Nanobody variants against an Actinomycetes response regulator receiver domain-containing protein

Target sequence: MTLRILLADDQELVRTGLRTLCEREGDSTVIAEAADGHQAVALARAHRPEVVLMDLRLPGMDGITATRRILAEARDAIAPADS

Starting nanobody (both chains are numbered sequentially): QVQLQESGGGLVQAGGSLRLSCAASERLSSNSGMGWFRQGPGKEREFAAAIFLRVSIIYYADSVKGRFTISRDNDKNTVYLQMNSLKPDDTAVYYCAAALDYEGDEFDEEEAYDYWGQGTQVTVSS

Predicted structure:
Amino acid sequence: MTLRILLADDQELVRTGLRTLCEREGDSTVIAEAADGHQAVALARAHRPEVVLMDLRLPGMDGITATRRILAEARDAIAPADS
Amino acid sequence: QVQLQESGGGLVQAGGSLRLSCAASERLSSNSGMGWFRQGPGKEREFAAAIFLRVSIIYYADSVKGRFTISRDNDKNTVYLQMNSLKPDDTAVYYCAAALDYEGDEFDEEEAYDYWGQGTQVTVSS
Repeated sequence: MTLRILLADDQELVRTGLRTLCEREGDSTVIAEAADGHQAVALARAHRPEVVLMDLRLPGMDGITATRRILAEARDAIAPADS
Repeated sequence: QVQLQESGGGLVQAGGSLRLSCAASERLSSNSGMGWFRQGPGKEREFAAAIFLRVSIIYYADSVKGRFTISRDNDKNTVYLQMNSLKPDDTAVYYCAAALDYEGDEFDEEEAYDYWGQGTQVTVSS
């Protein structure tokens, strides 16, 4: 199964490089890109990626805050199957 | 008490690749994260990459972004660090670390991590 990846980084060249590497693996595809933390949270909610590549320093909402929101929504939406 | 064991270090030429593994002695909770730090000769230990186990949210330090890939295998309680396009500046002891009950702390900082491995040496020759 192909892993669906969200890239969250404010630098376009970085995202382009990461996309190329992700898609070379054959088992992964980049389905969305975010340039700020608010976009990262919204796109994670909308696309439900298996993997989020999160930059620590995002404009607007930093990567730490975006992570907290994404994790909180995943906790609410997904019962802990391994607990 | 979680124990972490790194493996996969060694000597490699610049431009080469290595894959590090970190096995945890027991399954970590879904609220846990695992990360890699490294310490080069005469330098302070610095963050390299991290992954959260419930949702695969992945972070990289700028110095390794685009070259290193962190991944996990929940069945084996293992995380991996695939290191490509290695440079002499990547020479370091690489440490695996685990954070239990992660609450959104500063995961690029050592203080966020509760358990640490003993480290594995990676040497990149020019």

All structures and effects described here come from computational prediction and may differ from real binding.

1. D105E lengthens an acidic side chain in binder CDR3. The starting design, which serves as the initial reference, is not reliably placed on the target, so D105 has no assignable contacts. The variant is predicted to bind more tightly and becomes the reference. E105 only grazes target I64, which does little to explain the gain.

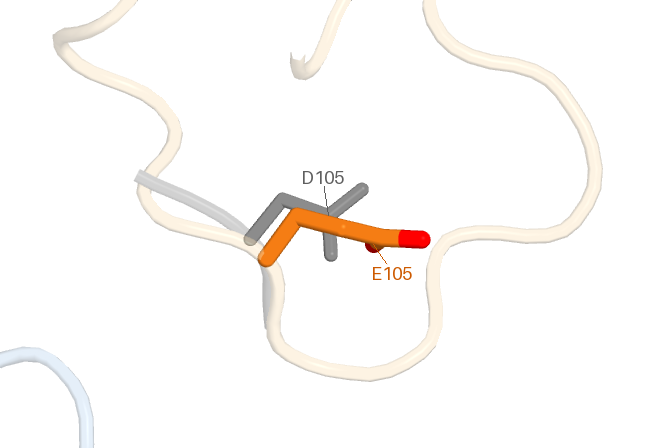
D105E, with the old side chain in gray and the new one in orange; target residues, blue in these close-ups, are too distant to appear here. Throughout, dashed lines are the polar contacts of just the one model drawn; some don't hold up in repeat predictions, and the text doesn't count them.

2. S30L+V55N+S56I alters CDR1 and CDR2. Binder S30 has no persistent contact, V55 rests against target L71, and S56 lies against target V51 while forming a backbone hydrogen bond with V52. Predicted binding is much weaker, and the reference stands. The variant has no dependable docking position. A polar asparagine beside L71 or a branched isoleucine at the paired backbone could be responsible, but the changes are not separated.

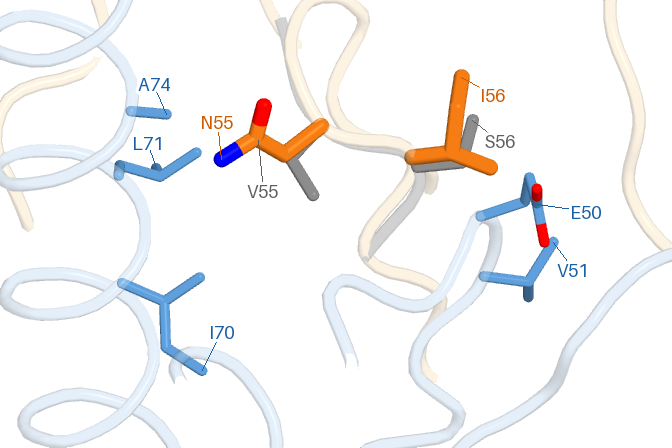
S56I and V55N with target E50, V51, I70, L71 and A74.

3. R54K+S56G+I58L falls entirely in CDR2. Binder R54 contacts target R75, and S56 pairs with V52. Binder I58 touches target V51 and L53 and makes backbone hydrogen bonds with V52 and M54. This variant is predicted to bind more weakly and is set aside. Its placement is uncertain. Glycine adds flexibility and leucine favors an extended backbone less than isoleucine does, so either might loosen the pairing with the target strand.

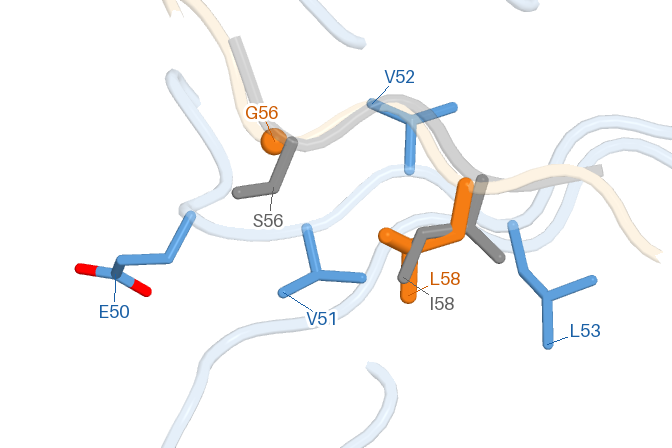
I58L and S56G with target E50, V51, V52 and L53.

4. I57T+E103L+F107R spans CDR2 and CDR3. Binder I57 sits among target V52, T67, I70 and L71, E103 brushes R68, and F107 covers L56 and I64. The prediction is for much weaker binding, so none of the changes is kept. No clear binding mode emerges. Threonine and arginine both bring polar groups to largely nonpolar surfaces, a plausible cost that cannot be assigned to either alone.

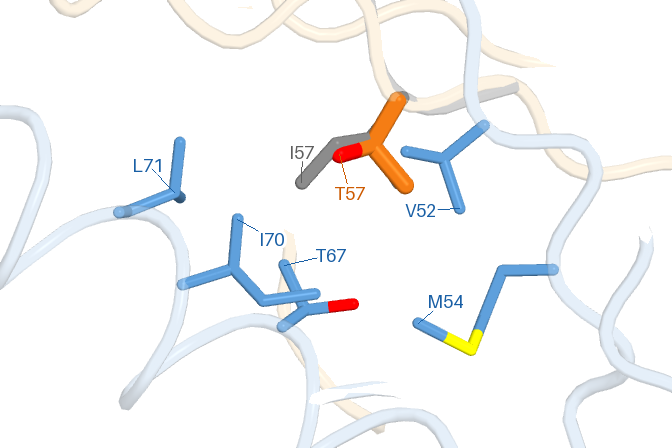
I57T, superposed on the reference pose, with target V52, M54, T67, I70 and L71.

5. I57Y changes only the CDR2 residue lodged between target V52 on the strand and T67, I70 and L71 on the helix. The variant is predicted to bind much more weakly, and I57 stays. The model cannot settle on a complex. The site probably suits a compact aliphatic side chain and has little room for a ring bearing a hydroxyl.

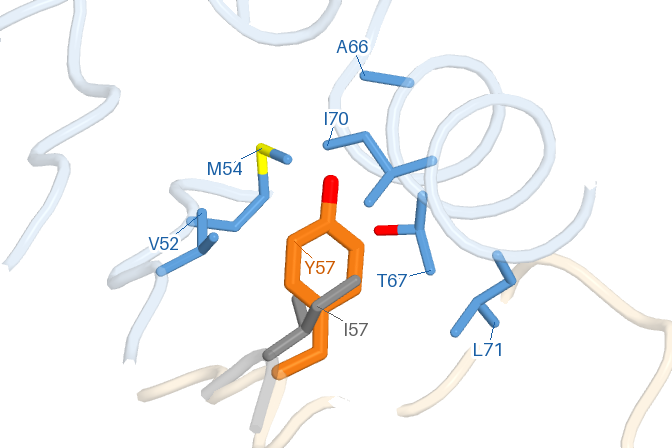
I57Y, superposed on the reference pose, with target V52, M54, A66, T67, I70 and L71.

6. L53Y replaces a binder CDR2 residue that has no consistent contact with the target. Weaker binding is predicted, and the change is dropped. The variant's position is poorly defined. Direct contacts do not explain this result, although binder L53 may help shape the loop.

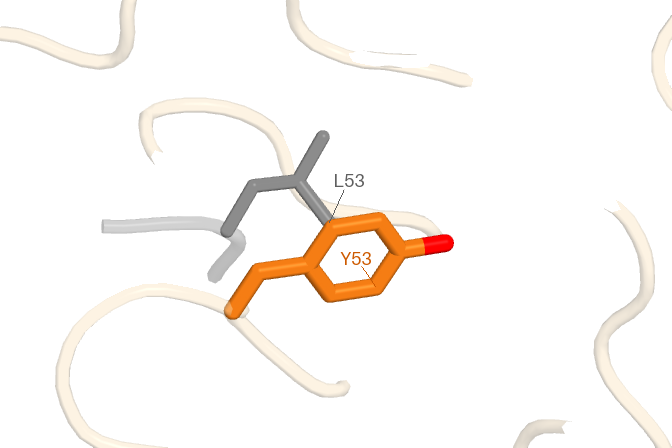
L53Y, with no target residue near enough to be shown.

7. R54F+G104V+F107V replaces binder R54, which lies against target R75, G104, whose backbone hydrogen bonds to R68, and F107, which contacts L56 and I64. The variant is predicted to bind about as tightly as the reference, which is retained. F54 spreads over target A74, R75 and I78, V107 keeps the contacts of F107, and binder E105 gains a salt bridge with R68. However, V104 only skims I64, the hydrogen bond from that position is gone, and binder E106 leaves I64. Gains and losses may cancel.

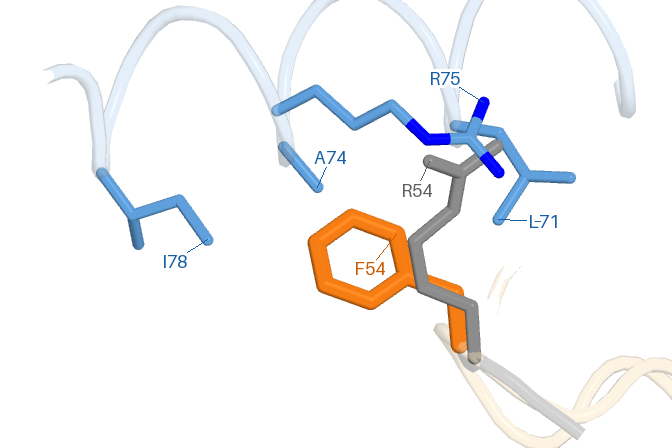
R54F with target L71, A74, R75 and I78.

8. S30A removes a hydroxyl from a binder CDR1 residue with no lasting target contact. Predicted binding is essentially unchanged, and the reference keeps S30. A30 also stays clear of the target, suggesting that the hydroxyl contributes little.

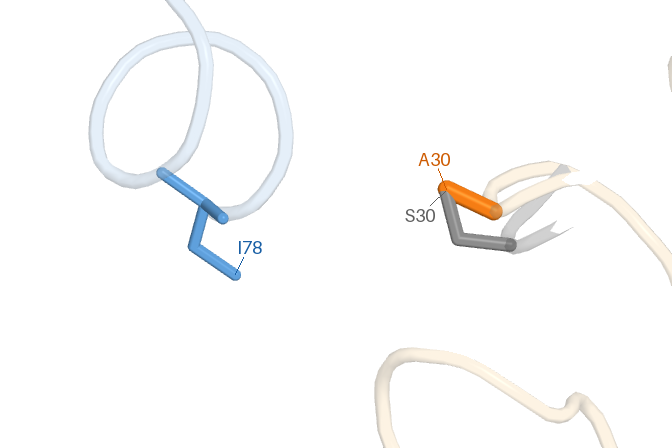
S30A with target I78.

9. I58A shortens the CDR2 residue that lies over target V51 and L53 and pairs with the backbone of V52 and M54. Binding is predicted to be much weaker, so I58 remains. The variant cannot be docked with confidence. Alanine can make the same backbone hydrogen bonds, so the loss probably reflects the hydrophobic bulk and strand preference of isoleucine.

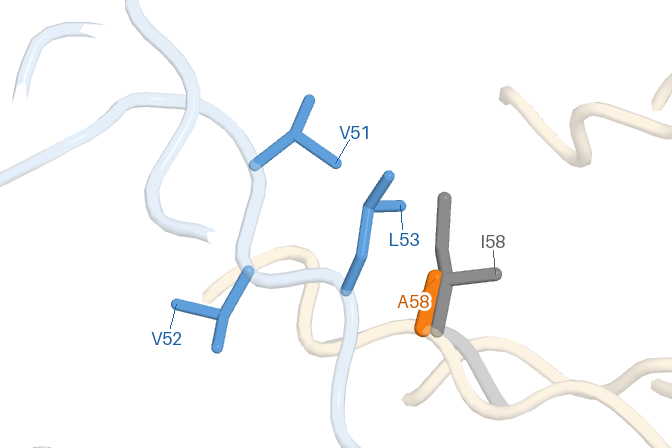
I58A with target V51, V52 and L53.

10. S30R+I57G+E103D changes a residue in each CDR. Binder S30 makes no regular contact, I57 fills the site formed by target V52, T67, I70 and L71, and E103 lightly touches R68. The variant is predicted to bind far more weakly and is not carried forward. Its orientation is unresolved. Emptying the hydrophobic site is the likeliest cause, consistent with the other substitutions at binder position 57, though it is not isolated here.

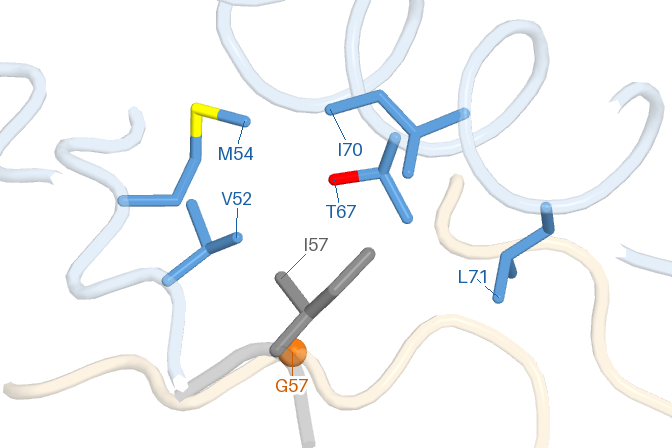
I57G, superposed on the reference pose, with target V52, M54, T67, I70 and L71.

11. E106F puts an aromatic ring in place of a binder CDR3 glutamate that leans on target I64. The model predicts weaker binding, and the reference is unchanged. No reliable complex is obtained, leaving the reason unclear. A nonpolar neighbor on the target does not guarantee that a hydrophobic replacement will fit.

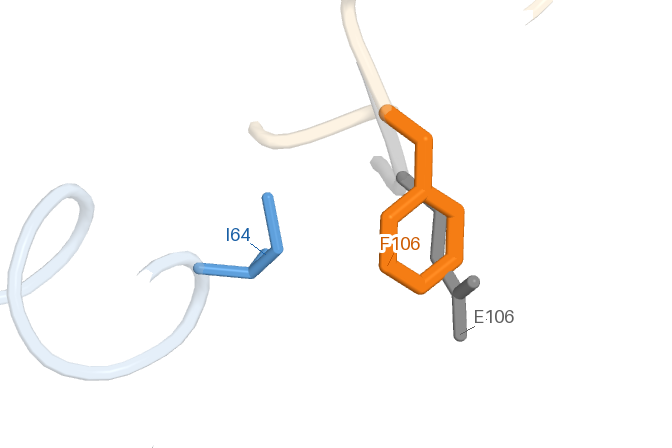
E106F with target I64.

12. S30R+Y59L+Y102D again involves every CDR. Binder S30 is free of steady contacts, Y59 lies against target M54, L56 and T67 and hydrogen bonds to T67, and Y102 rests on L71. This variant is predicted to bind much more tightly and becomes the reference. R30 grazes target I78, and L59 keeps the tyrosine's packing partners without its hydrogen bond. D102 still touches L71, and both it and binder E103 form salt bridges with target R75. Binder F47, in the framework, now meets L56, and D108 meets I64. The contacts of binder G104 with R68 by hydrogen bond, E106 with I64 and F107 with L56 are lost. Charge pairing at R75 and a better aliphatic fit at position 59 are plausible contributors, but no change can be credited alone.

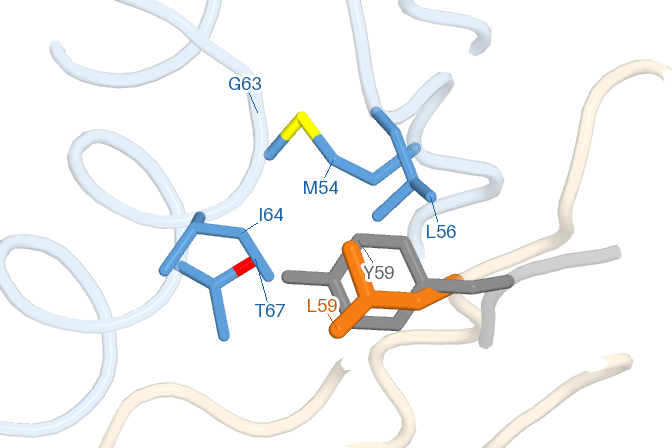
Y59L with target M54, L56, G63, I64 and T67.

13. D108Y replaces a binder CDR3 aspartate that contacts target L56 and I64. The variant is predicted to bind more weakly, so D108 is kept. Y108 touches only I64, and binder D102 no longer rests on L71. The larger side chain may shift the loop.

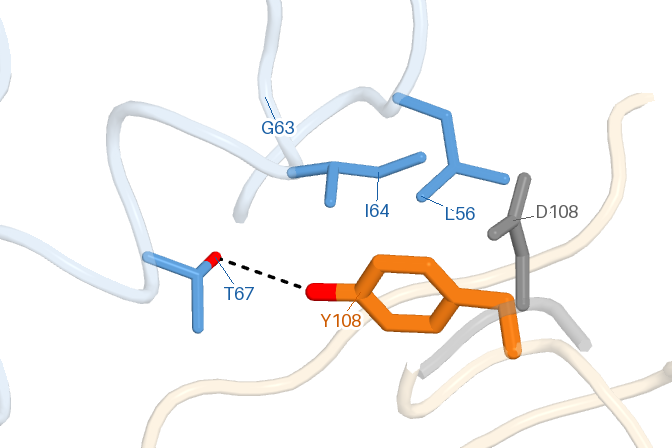
D108Y with target L56, G63, I64 and T67.

14. F52Q+S56P+D102F alters binder F52, which contacts target T67 and L71, S56, which pairs with the V52 backbone, and D102, which touches L71 and forms a salt bridge with R75. Much weaker binding is predicted, and the variant is discarded. It has no well-defined placement. Each change could contribute: glutamine is more polar, proline lacks a backbone NH and distorts strands, and phenylalanine cannot form the salt bridge.

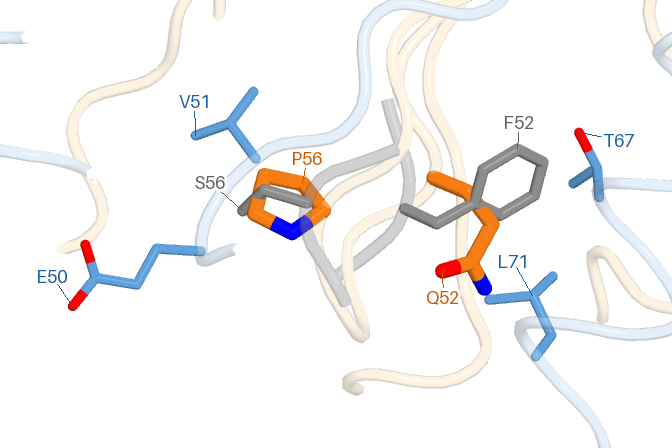
S56P and F52Q with target E50, V51, T67 and L71.

15. R54F+L59Y+D108L affects CDR2 and CDR3. Binder R54 touches target A74 and the like-charged R75, L59 contacts M54, L56 and T67, and D108 contacts L56 and I64. The variant is predicted to bind much more weakly, leaving the reference in place. F54 covers target L71, A74, R75 and I78, Y59 restores the hydrogen bond to T67, and binder V55 gains L71. Meanwhile L108 touches only L56, binder F47 leaves L56, and D102 loses both L71 and its salt bridge with R75. These losses apparently outweigh the added contacts. R54F also occurs in the neutral variant 7, so suspicion falls more on the other changes.

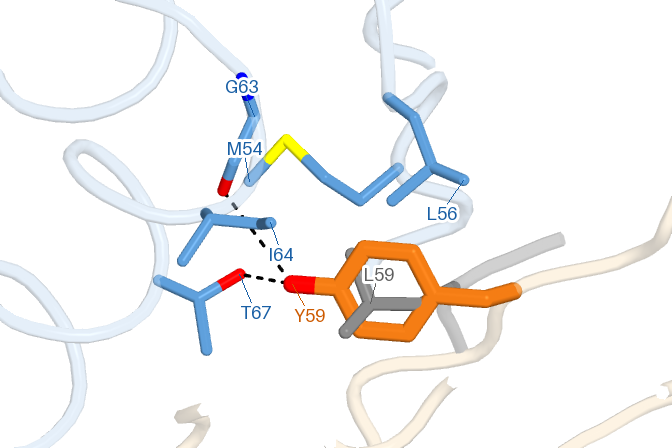
L59Y with target M54, L56, G63, I64 and T67.

16. F52W+E103D+G104V changes binder F52, which lies against target T67 and L71, E103, which contacts R75 and forms a salt bridge with it, and G104, which brushes R68. Tighter binding is predicted, and this variant becomes the reference. W52 only grazes L71, D103 preserves the interaction with R75, and V104 remains marginal at R68. Elsewhere, binder V55 gains target I70 and framework K65 gains target D55. The changed residues' own contacts do not explain the gain, which may come from a small adjustment in how the nanobody sits.

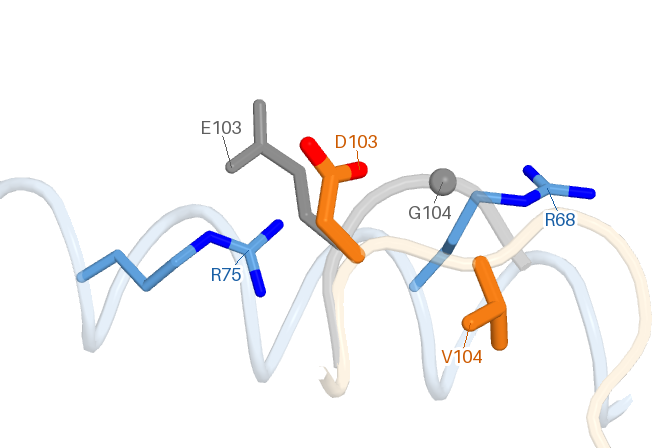
E103D and G104V with target R68 and R75.

17. S56A removes the hydroxyl from the CDR2 residue that lies against target V51 and pairs with V52. The variant is predicted to bind about as tightly as the reference, which keeps S56. A56 preserves both interactions, suggesting that the backbone matters here and the hydroxyl is dispensable.

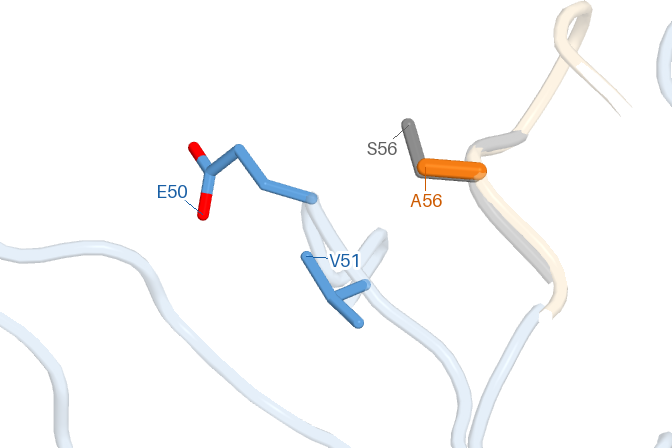
S56A with target E50 and V51.

The best design is variant 16, which carries S30R+F52W+Y59L+Y102D+E103D+G104V+D105E. It has a confidently modelled interface and is predicted to bind much more tightly than the starting nanobody.

Final sequence: QVQLQESGGGLVQAGGSLRLSCAASERLSRNSGMGWFRQGPGKEREFAAAIWLRVSIILYADSVKGRFTISRDNDKNTVYLQMNSLKPDDTAVYYCAAALDDDVEEFDEEEAYDYWGQGTQVTVSS

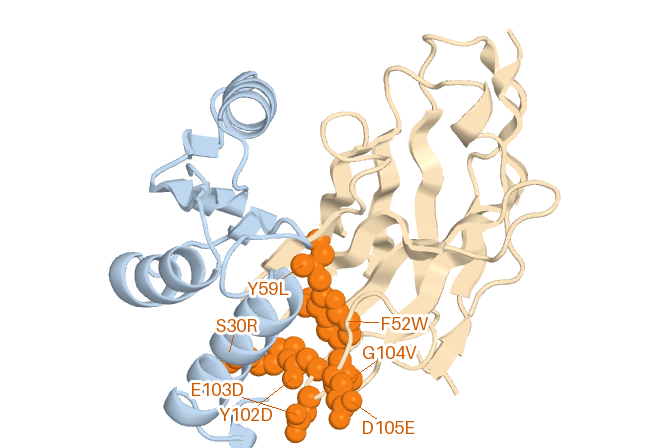
The final complex, with the target in pale blue, the binder in pale orange and side chains that differ from the start as orange spheres.

The predictions favor a binder whose CDR2 pairs, through the backbone of positions 56 and 58, with target V52 and M54. Position 56 accepts serine or alanine, while isoleucine is favored at 57, between the target strand and helix, and at 58, over target V51 and L53. Nonpolar side chains surround this core, with binder V55 on target I70 and L71, L59 and F47 at L56, and F107 along I64, T67, R68 and L71. Complementary charges lie at the edges: binder D102 and D103 pair with target R75, framework K65 with target D9 and D55, and framework D62 with target R57, although none of these pairs is tested alone.

The predictions disfavor tyrosine at binder position 57, alanine at 58, and aromatic replacements at 53, 106 and 108. On the weaker evidence of combined changes, they also argue against threonine or glycine at 57, glycine, proline or isoleucine at 56, arginine at 107, and giving up the salt bridge between binder D102 and target R75.